Researcher: The target is a Sel1 repeat family protein from Xenorhabdus.

Target sequence: MDEKTHIEILHALANSGHIGAQYELGTMYAEGKGVKQDYIKAKDWYEKAALQGDIDSQASLGFMYYNAEGIPQDYIKAKEWFEKAAAQGSAASQAFLGIMYYVLCIM

Starting nanobody, numbered sequentially along the chain: QVQLQESGGGLVQAGGSLRLSCAASGNIRSHSLMGWYRQAPGKEREFVAAIYSTGITFYADSVKGRFTISRDNAKNTVYLQMNSLKPEDTAVYYCASGSLRYWGQGTQVTVSS

Folding the sequences together gives this model.
Amino acid sequence: MDEKTHIEILHALANSGHIGAQYELGTMYAEGKGVKQDYIKAKDWYEKAALQGDIDSQASLGFMYYNAEGIPQDYIKAKEWFEKAAAQGSAASQAFLGIMYYVLCIM
Amino acid sequence: QVQLQESGGGLVQAGGSLRLSCAASGNIRSHSLMGWYRQAPGKEREFVAAIYSTGITFYADSVKGRFTISRDNAKNTVYLQMNSLKPEDTAVYYCASGSLRYWGQGTQVTVSS
């Protein structure tokens, strides 16, 4: 398997600020596809895309803080990221906000 | 769930042309980078071409000037126009999404001399 060129292209696009490439690279690190799994790198790439408004990256950060995926659990940060994604129409984020509000009683 | 389906492969004479298509289906979010890969018998899979959602393209040196990648973002479909085909282009061609999470089943391209 020679995925090196694909990964190099993603890094070049992500470093140039392309939101979709930042999200896709974050996902590759979170899942260990073509790269060694690294949740810290995943969070960093997702954060770059999320700060630019990417819905999928905002939801992914919410999940990472909610589930403590390679980073310390932080329900306040999870809620904040889910709220941004939900405001843009993320159904998954809306569902998790509901769980946090009605089931876990996090205000 | 996303599924990728390649089509357009076949047998062609050297110097001929083929056009491959890769259609995405299911509950797909926009794929920013889409790519084509190929694997010849006894060889490792290699990069052929990729296209970003804004239209930025990338090509392997071995196909530059002969192959053209394009996409229709509204249909989530990527095309690979292959011209001036050579026997060394014979391979199974695969479509892949940018995170490499989703791969097609492949389509055979055979170039006879």
């Amino acid at each position: 398997m020679d995925e090196k060129t694909h990964i190099e292209i993603l890094h070049a696009l992500a470093n140039s600020g392309h939101i979709g490439a930042q999200y896709e690279l974050g996902t590759m690190y979170a899942e260990g596809k073509g790269v060694k799994q690294d949740y810290i790198k995943a969070k960093d790439w997702y954060e770059k895309a999320a700060l630019q408004g990417d819905i999928d990256s905002q939801a992914s950060l919410g999940f990472m803080y909610y589930n403590a995926e390679g980073i310390p659990q932080d329900y306040i940060k999870a809620k904040e990221w889910f709220e941004k994604a939900a405001a843009q129409g993320s159904a998954a984020s809306q569902a998790f906000l509901g769980i946090m509000y009605y089931v876990l009683c996090i205000m | 769930q996303v599924q990728l389906q390649e089509s357009g492969g076949g047998l062609v004479q050297a110097g001929g042309s083929l056009r491959l298509s890769c259609a995405a289906s299911g509950n797909i979010r926009s794929h920013s980078l889409m790519g084509w890969y190929r694997q010849a018998p006894g060889k490792e899979r290699e990069f052929v071409a990729a296209i970003y959602s804004t239209g930025i393209t990338f090509y392997a040196d071995s196909v530059k000037g002969r192959f053209t990648i394009s996409r229709d973002n509204a249909k989530n479909t990527v095309y690979l126009q292959m011209n001036s085909l050579k026997p060394e282009d014979t391979a199974v061609y695969y479509c892949a999404s940018g995170s490499l999470r989703y791969w097609g089943q492949g389509t055979q391209v055979t170039v006879s001399s």

Modeller: Every structure and binding effect here is a prediction; nothing has been measured.

Researcher: Binder H31, in CDR1, only grazes target E24, while F58, in CDR2, rests on target I9 and L13. Should H31D+F58Y be considered a gain-of-binding variant?

Modeller: Yes, it shows a large predicted gain and becomes the template. D31 lies against target G20 and hydrogen-bonds to its backbone, while Y58 keeps only the I9 contact. The new bond may outweigh repulsion from nearby target D54, but neither swap can be credited alone.

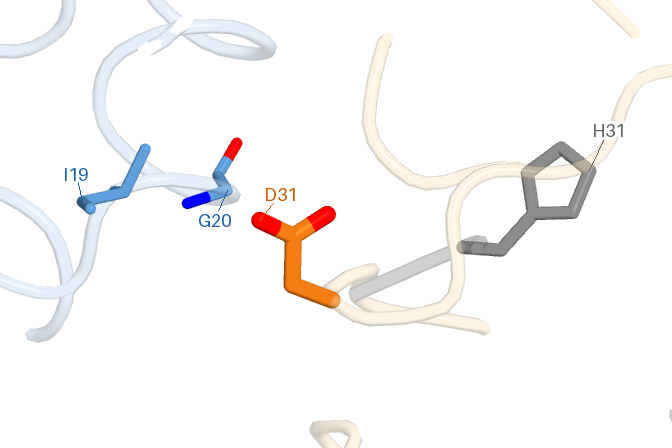
H31D beside target I19 and G20, with the old binder overlaid on the new pose; old side chains are gray, new ones orange and target residues blue. The close-ups each come from a single predicted structure, whose polar contacts are dashed; a bond that most other predictions lack is treated as absent in the text.

Researcher: Binder L33 touches target I9 and L10, and its backbone bonds to E24. Y52 contacts target L13, H18 and A21 and hydrogen-bonds to the G20 and A21 backbone. What does L33N+Y52F do to the strength of the complex?

Modeller: It weakens it greatly in the prediction. N33 turns to target E24, leaving the hydrophobic patch, and F52 moves onto H6, I9, L10 and L13. Lacking a hydroxyl, it makes neither backbone bond. Both losses plausibly matter.

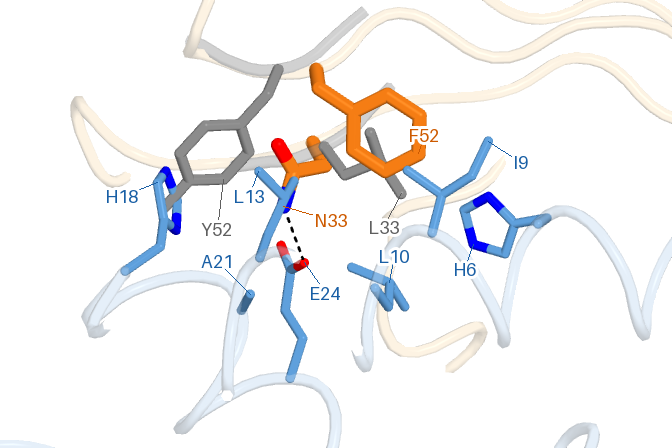
L33N and Y52F with target H6, I9, L10, L13, H18, A21 and E24.

Researcher: Binder R29 leans on target Y23 and forms salt bridges with D54 and D56; Y58 touches target I9. Is binding gained or reduced with R29N+Y58F?

Modeller: Predicted binding is sharply reduced, with no reliable bound arrangement. Short, neutral asparagine cannot make those salt bridges. That is the likelier cause, since the starting design accommodates F58.

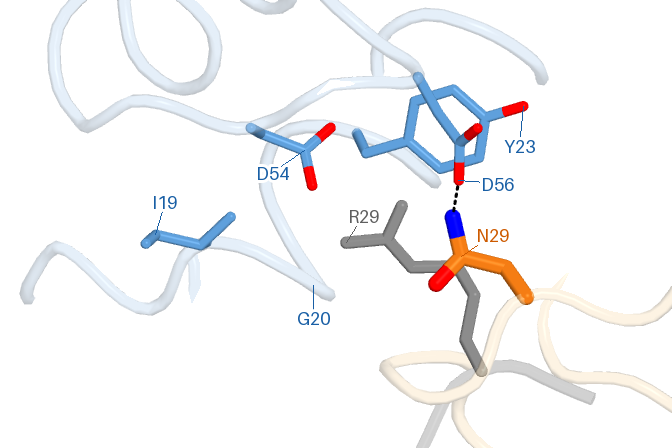
R29N near target I19, G20, Y23, D54 and D56.

Researcher: Binder Y52 holds the target's L13 to A21 region, G98 bonds through its backbone to target H6, and S99 touches target E24 and T27. I'm planning to introduce Y52R+G98L+S99R. What happens to binding?

Modeller: Predicted binding decreases steeply, and the nanobody has no convincing placement. Losing the aromatic ring or crowding CDR3 with larger side chains could each be responsible.

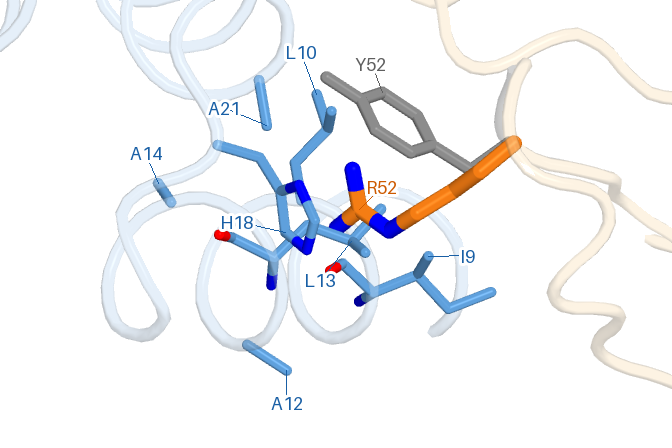
Y52R overlaid on the template's pose, near target I9, L10, A12, L13, A14, H18 and A21.

Researcher: Binder L33, Y52 and Y58 together cover target I9, L10 and L13. What would you expect if L33V+Y52R+Y58K were tested against the target?

Modeller: Expect much weaker binding. Again no dependable complex emerges. Shortening the leucine and putting two positive charges over a hydrophobic surface probably suits it poorly.

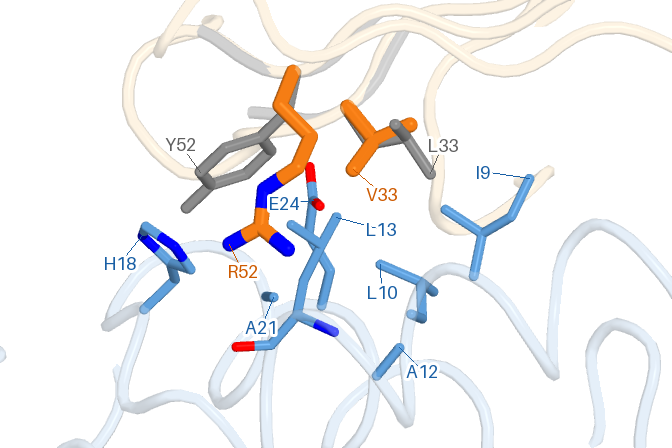
L33V and Y52R overlaid on the template's pose, with target I9, L10, A12, L13, H18, A21 and E24.

Researcher: Take the same binder L33, on target I9 and L10, and Y52, bonded to the target backbone. Is binding impaired by L33I+Y52V?

Modeller: Yes, heavily impaired in the model. I33 leaves target I9 and contacts L10, L13 and A21. V52 still touches L13 and H18 but makes no backbone bonds. Hydrophobic character alone seems insufficient for this pair; shape and hydrogen bonding probably count too.

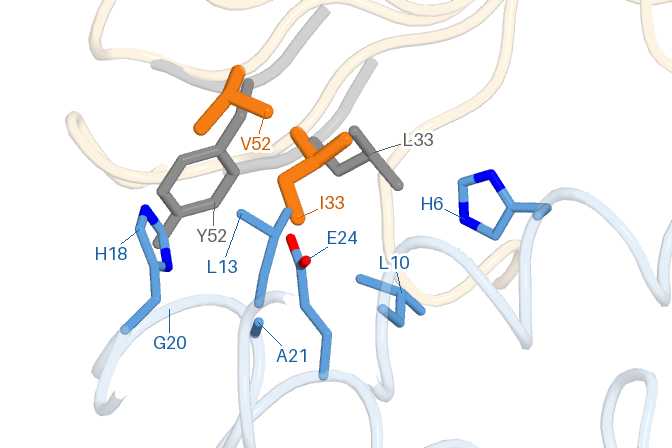
L33I and Y52V with target H6, L10, L13, H18, G20, A21 and E24.

Researcher: Binder S53 and G55, in CDR2, have no consistent target contact, and R101, in CDR3, pairs with target E31. Does S53G+G55S+R101K count as a gain-of-binding variant?

Modeller: Yes, it gains predicted binding and is the new template. K101 keeps the salt bridge and also nestles against target E31. Positions 53 and 55 still make no lasting contact, but binder I56 now reaches target L13. Moving the glycine may reshape the loop, though the contributions cannot be separated.

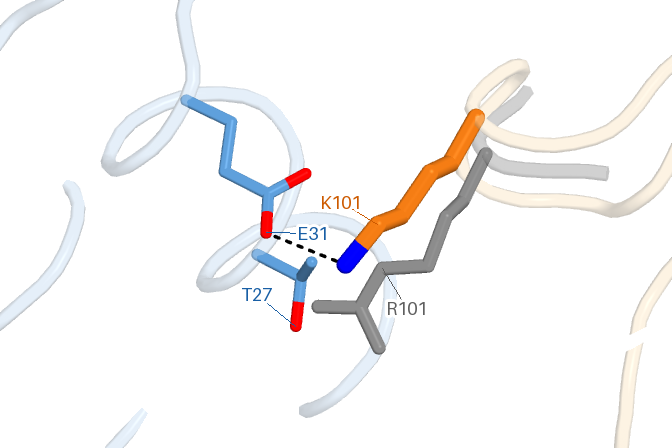
R101K beside target T27 and E31.

Researcher: Binder S97 just brushes target H6, and the G98 backbone bonds to that same histidine. What does S97F+G98I do to the complex?

Modeller: The modelled complex weakens. F97 finds no steady partner, and I98 only skims target E24, with the H6 bond gone. Binder L100 also loses target M28, so the extra bulk may be displacing CDR3.

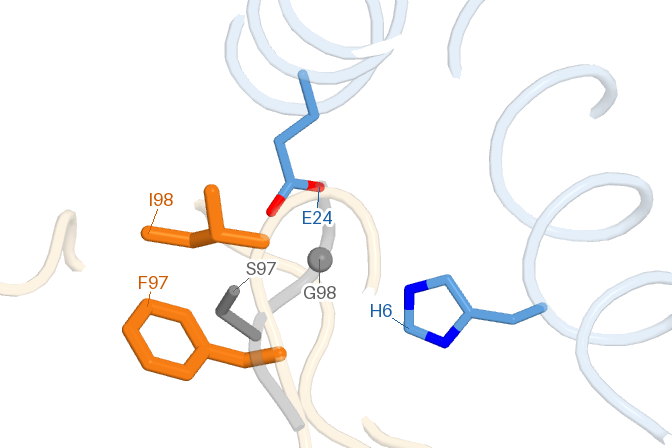
S97F and G98I with target H6 and E24.

Researcher: Binder L100 sits against target E3, H6 and M28, and K101 pairs with target E31. Is binding gained or reduced with L100H+K101S?

Modeller: Reduced, by prediction. H100 has no stable contact, and S101 hardly reaches target K33. The loop gives up both nonpolar packing and a salt bridge, either of which could explain the drop.

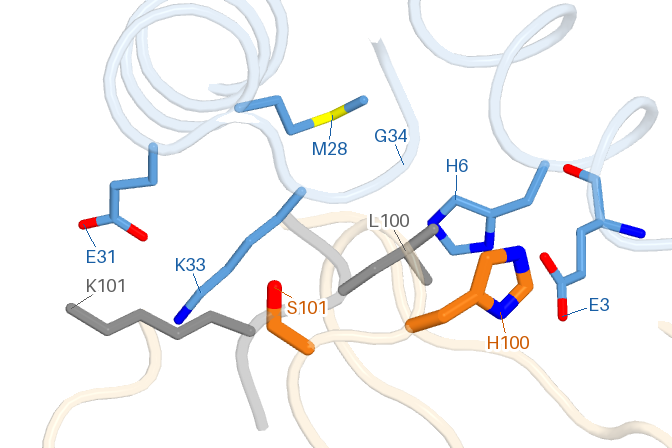
L100H and K101S with target E3, H6, M28, E31, K33 and G34.

Researcher: Binder S32 grazes target E24, L33 lies on target H6, I9 and L10, and K101 bridges to target E31. If I introduce S32R+L33V+K101L, what happens to binding?

Modeller: It is predicted to fall a long way. R32 does gain salt bridges to target D54 and D56, but V33 keeps only L10 of those three partners. L101 touches target T27 and K33 and cannot pair with E31. Binder D31 and Y52 also lose their hydrogen bonds to G20 in their earlier form. The new charge pairs apparently cannot compensate.

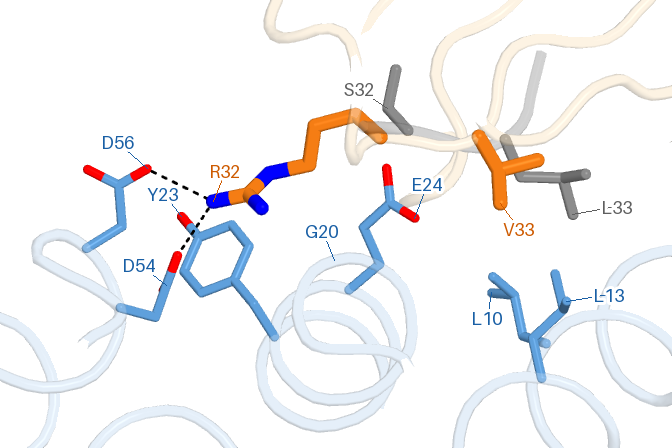
S32R and L33V with target L10, L13, G20, Y23, E24, D54 and D56.

Researcher: Binder D31 and Y52 both bond to the target's G20 backbone, and S99 touches target T27. What would you expect from D31E+Y52A+S99N?

Modeller: Expect far weaker binding. E31 of the binder shifts toward target H18, A52 retains only target L13, and N99 trades target T27 for M28. Binder L33 also loses its bond to target E24. Removing the tyrosine ring is a likely contributor, though it is not isolated.

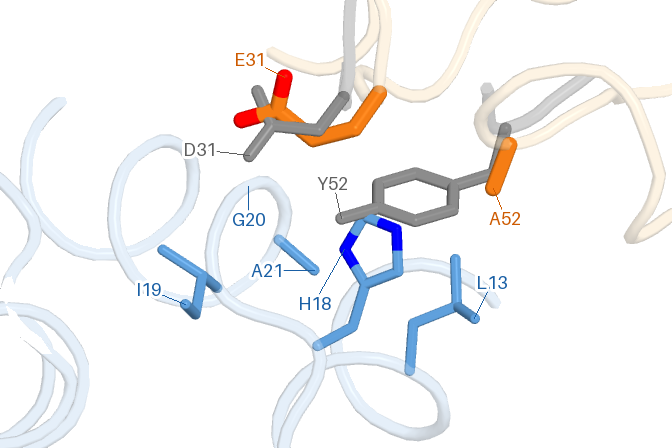
D31E and Y52A with target L13, H18, I19, G20 and A21.

Researcher: Binder S99 has target T27 as its one steady partner. Is binding impaired by S99T?

Modeller: Not at all; predicted binding is enhanced, and this becomes the template. T99 contacts target E24, T27 and M28. As the only swap, it earns the credit. Its extra methyl probably fills space along that helix while the side chain stays compact.

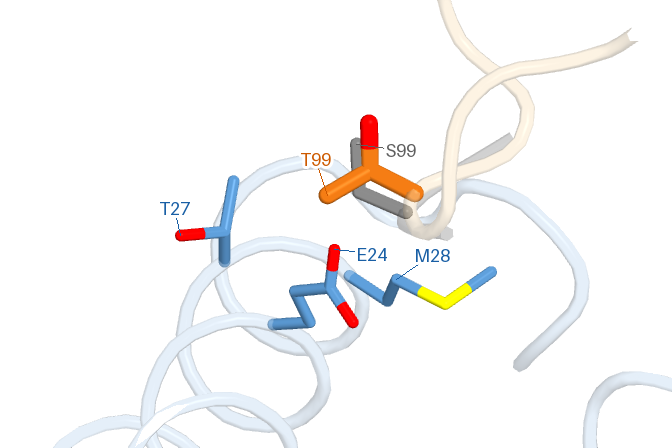
S99T against target E24, T27 and M28.

Researcher: Binder L33 covers target H6, I9 and L10, Y52 bonds to target G20 and A21, and L100 touches target E3, H6 and M28. Should L33S+Y52H+L100W be considered a gain-of-binding variant?

Modeller: No, the predicted loss is large. W100 keeps those contacts and adds target I7 and G34. However, S33 abandons the hydrophobic patch, H52 lacks the backbone bonds, and binder F47 comes off target T5 and I9. Those losses may mask any benefit from tryptophan.

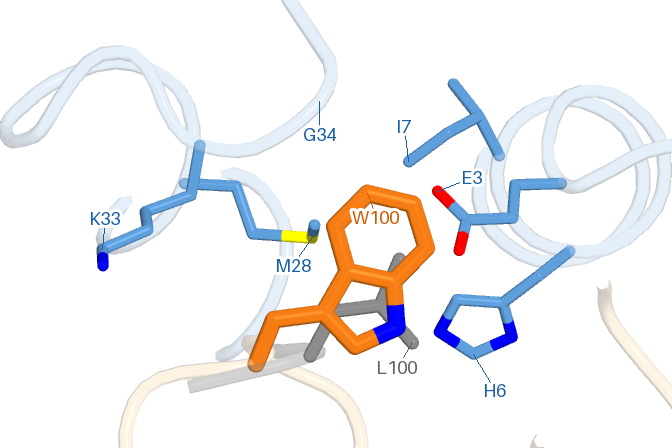
L100W with target E3, H6, I7, M28, K33 and G34.

Researcher: Binder Y52 rests on target L13, H18, G20 and A21, bonding to the last two, and G98 bonds to target H6. What does Y52F+G98Y do to the strength of the complex?

Modeller: It weakens it severely in the model. F52 keeps the ring's contacts without the hydrogen bonds, and Y98 presses against target H6 instead of bonding to it. That suggests the hydroxyl at 52 matters, but bulk at 98 could also be responsible.

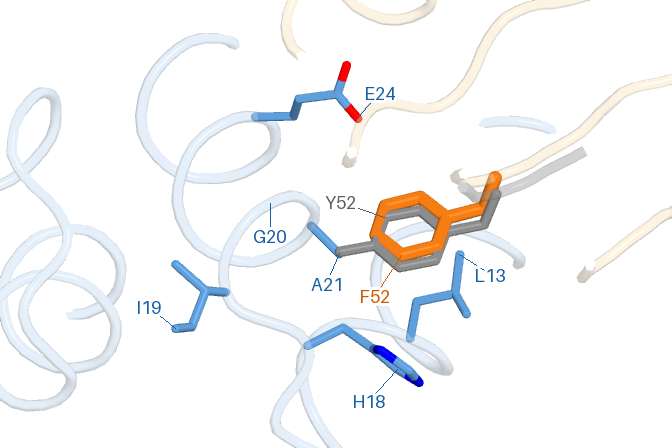
Y52F with target L13, H18, I19, G20, A21 and E24.

Researcher: Binder D31 bonds to target G20, S32 skims target E24, and L100 fits against target E3, H6 and M28. Is binding gained or reduced with D31N+S32D+L100I?

Modeller: Greatly reduced in the prediction, with no trustworthy binding position. D32 might be repelled by target E24, and isoleucine's branching might fit poorly at 100, but there are no dependable contacts to confirm either.

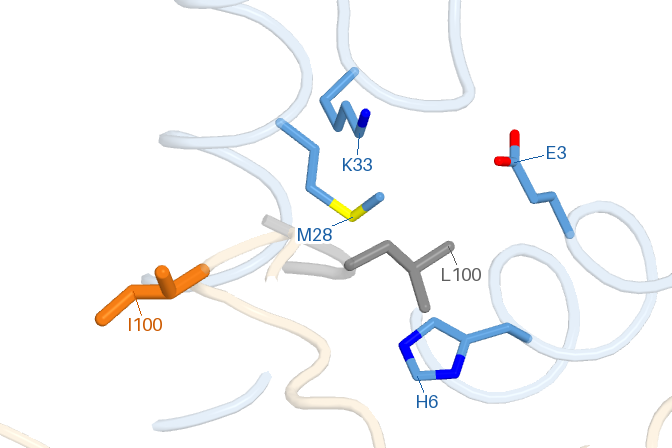
L100I overlaid on the template's pose, near target E3, H6, M28 and K33.

Researcher: Binder G98 and L100 both engage target H6, with L100 also on target E3 and M28. Suppose I introduce G98R+L100V. What happens to binding?

Modeller: Predicted binding drops sharply. R98 preserves the H6 bond and touches target T27, but V100 reaches only E3. Binder T99 loses target E24 and T27, and K101 loses its salt bridge. A long side chain at 98 and a shorter one at 100 probably unsettle the loop's fit.

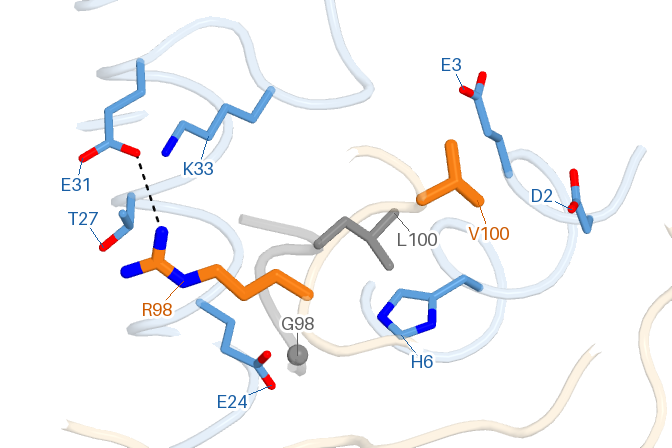
G98R and L100V with target D2, E3, H6, E24, T27, E31 and K33.

Researcher: Which design is best overall?

Modeller: The template carrying H31D+S53G+G55S+F58Y+S99T+R101K. It is predicted to bind far better than the start, with a confidently modelled interface.

Its sequence: QVQLQESGGGLVQAGGSLRLSCAASGNIRSDSLMGWYRQAPGKEREFVAAIYGTSITYYADSVKGRFTISRDNAKNTVYLQMNSLKPEDTAVYYCASGTLKYWGQGTQVTVSS

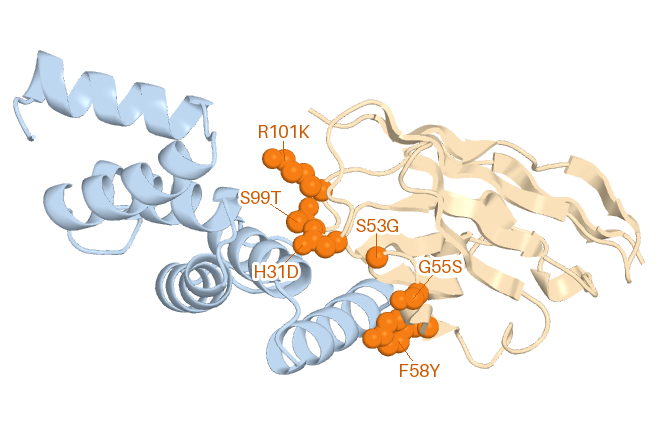
The whole final complex, with the target pale blue, the binder pale orange and side chains that differ from the start as orange spheres.

Researcher: What does this target want from a binder?

Modeller: The predictions favor hydrophobic cover for target I9, L10 and L13, supplied by binder L33, F47, Y52, I56 and Y58. They favor tyrosine at 52, whose ring packs while its hydroxyl reaches the target's G20 and A21 backbone, with binder D31 bonding to G20 too. Positive charges suit the acidic edges: binder R29 for target D54 and D56, and K101 for target E31.

In CDR3 they favor glycine at 98, whose backbone bonds to target H6 alongside framework Y37, compact threonine at 99 against target E24, T27 and M28, and leucine at 100 against target E3, H6 and M28.

Avoid replacing binder Y52, shrinking L33 or making it polar, adding bulk at 98, shortening L100, and removing the charges at 29 and 101. Those warnings all come from combined swaps, so the predicted cost of each one alone remains uncertain.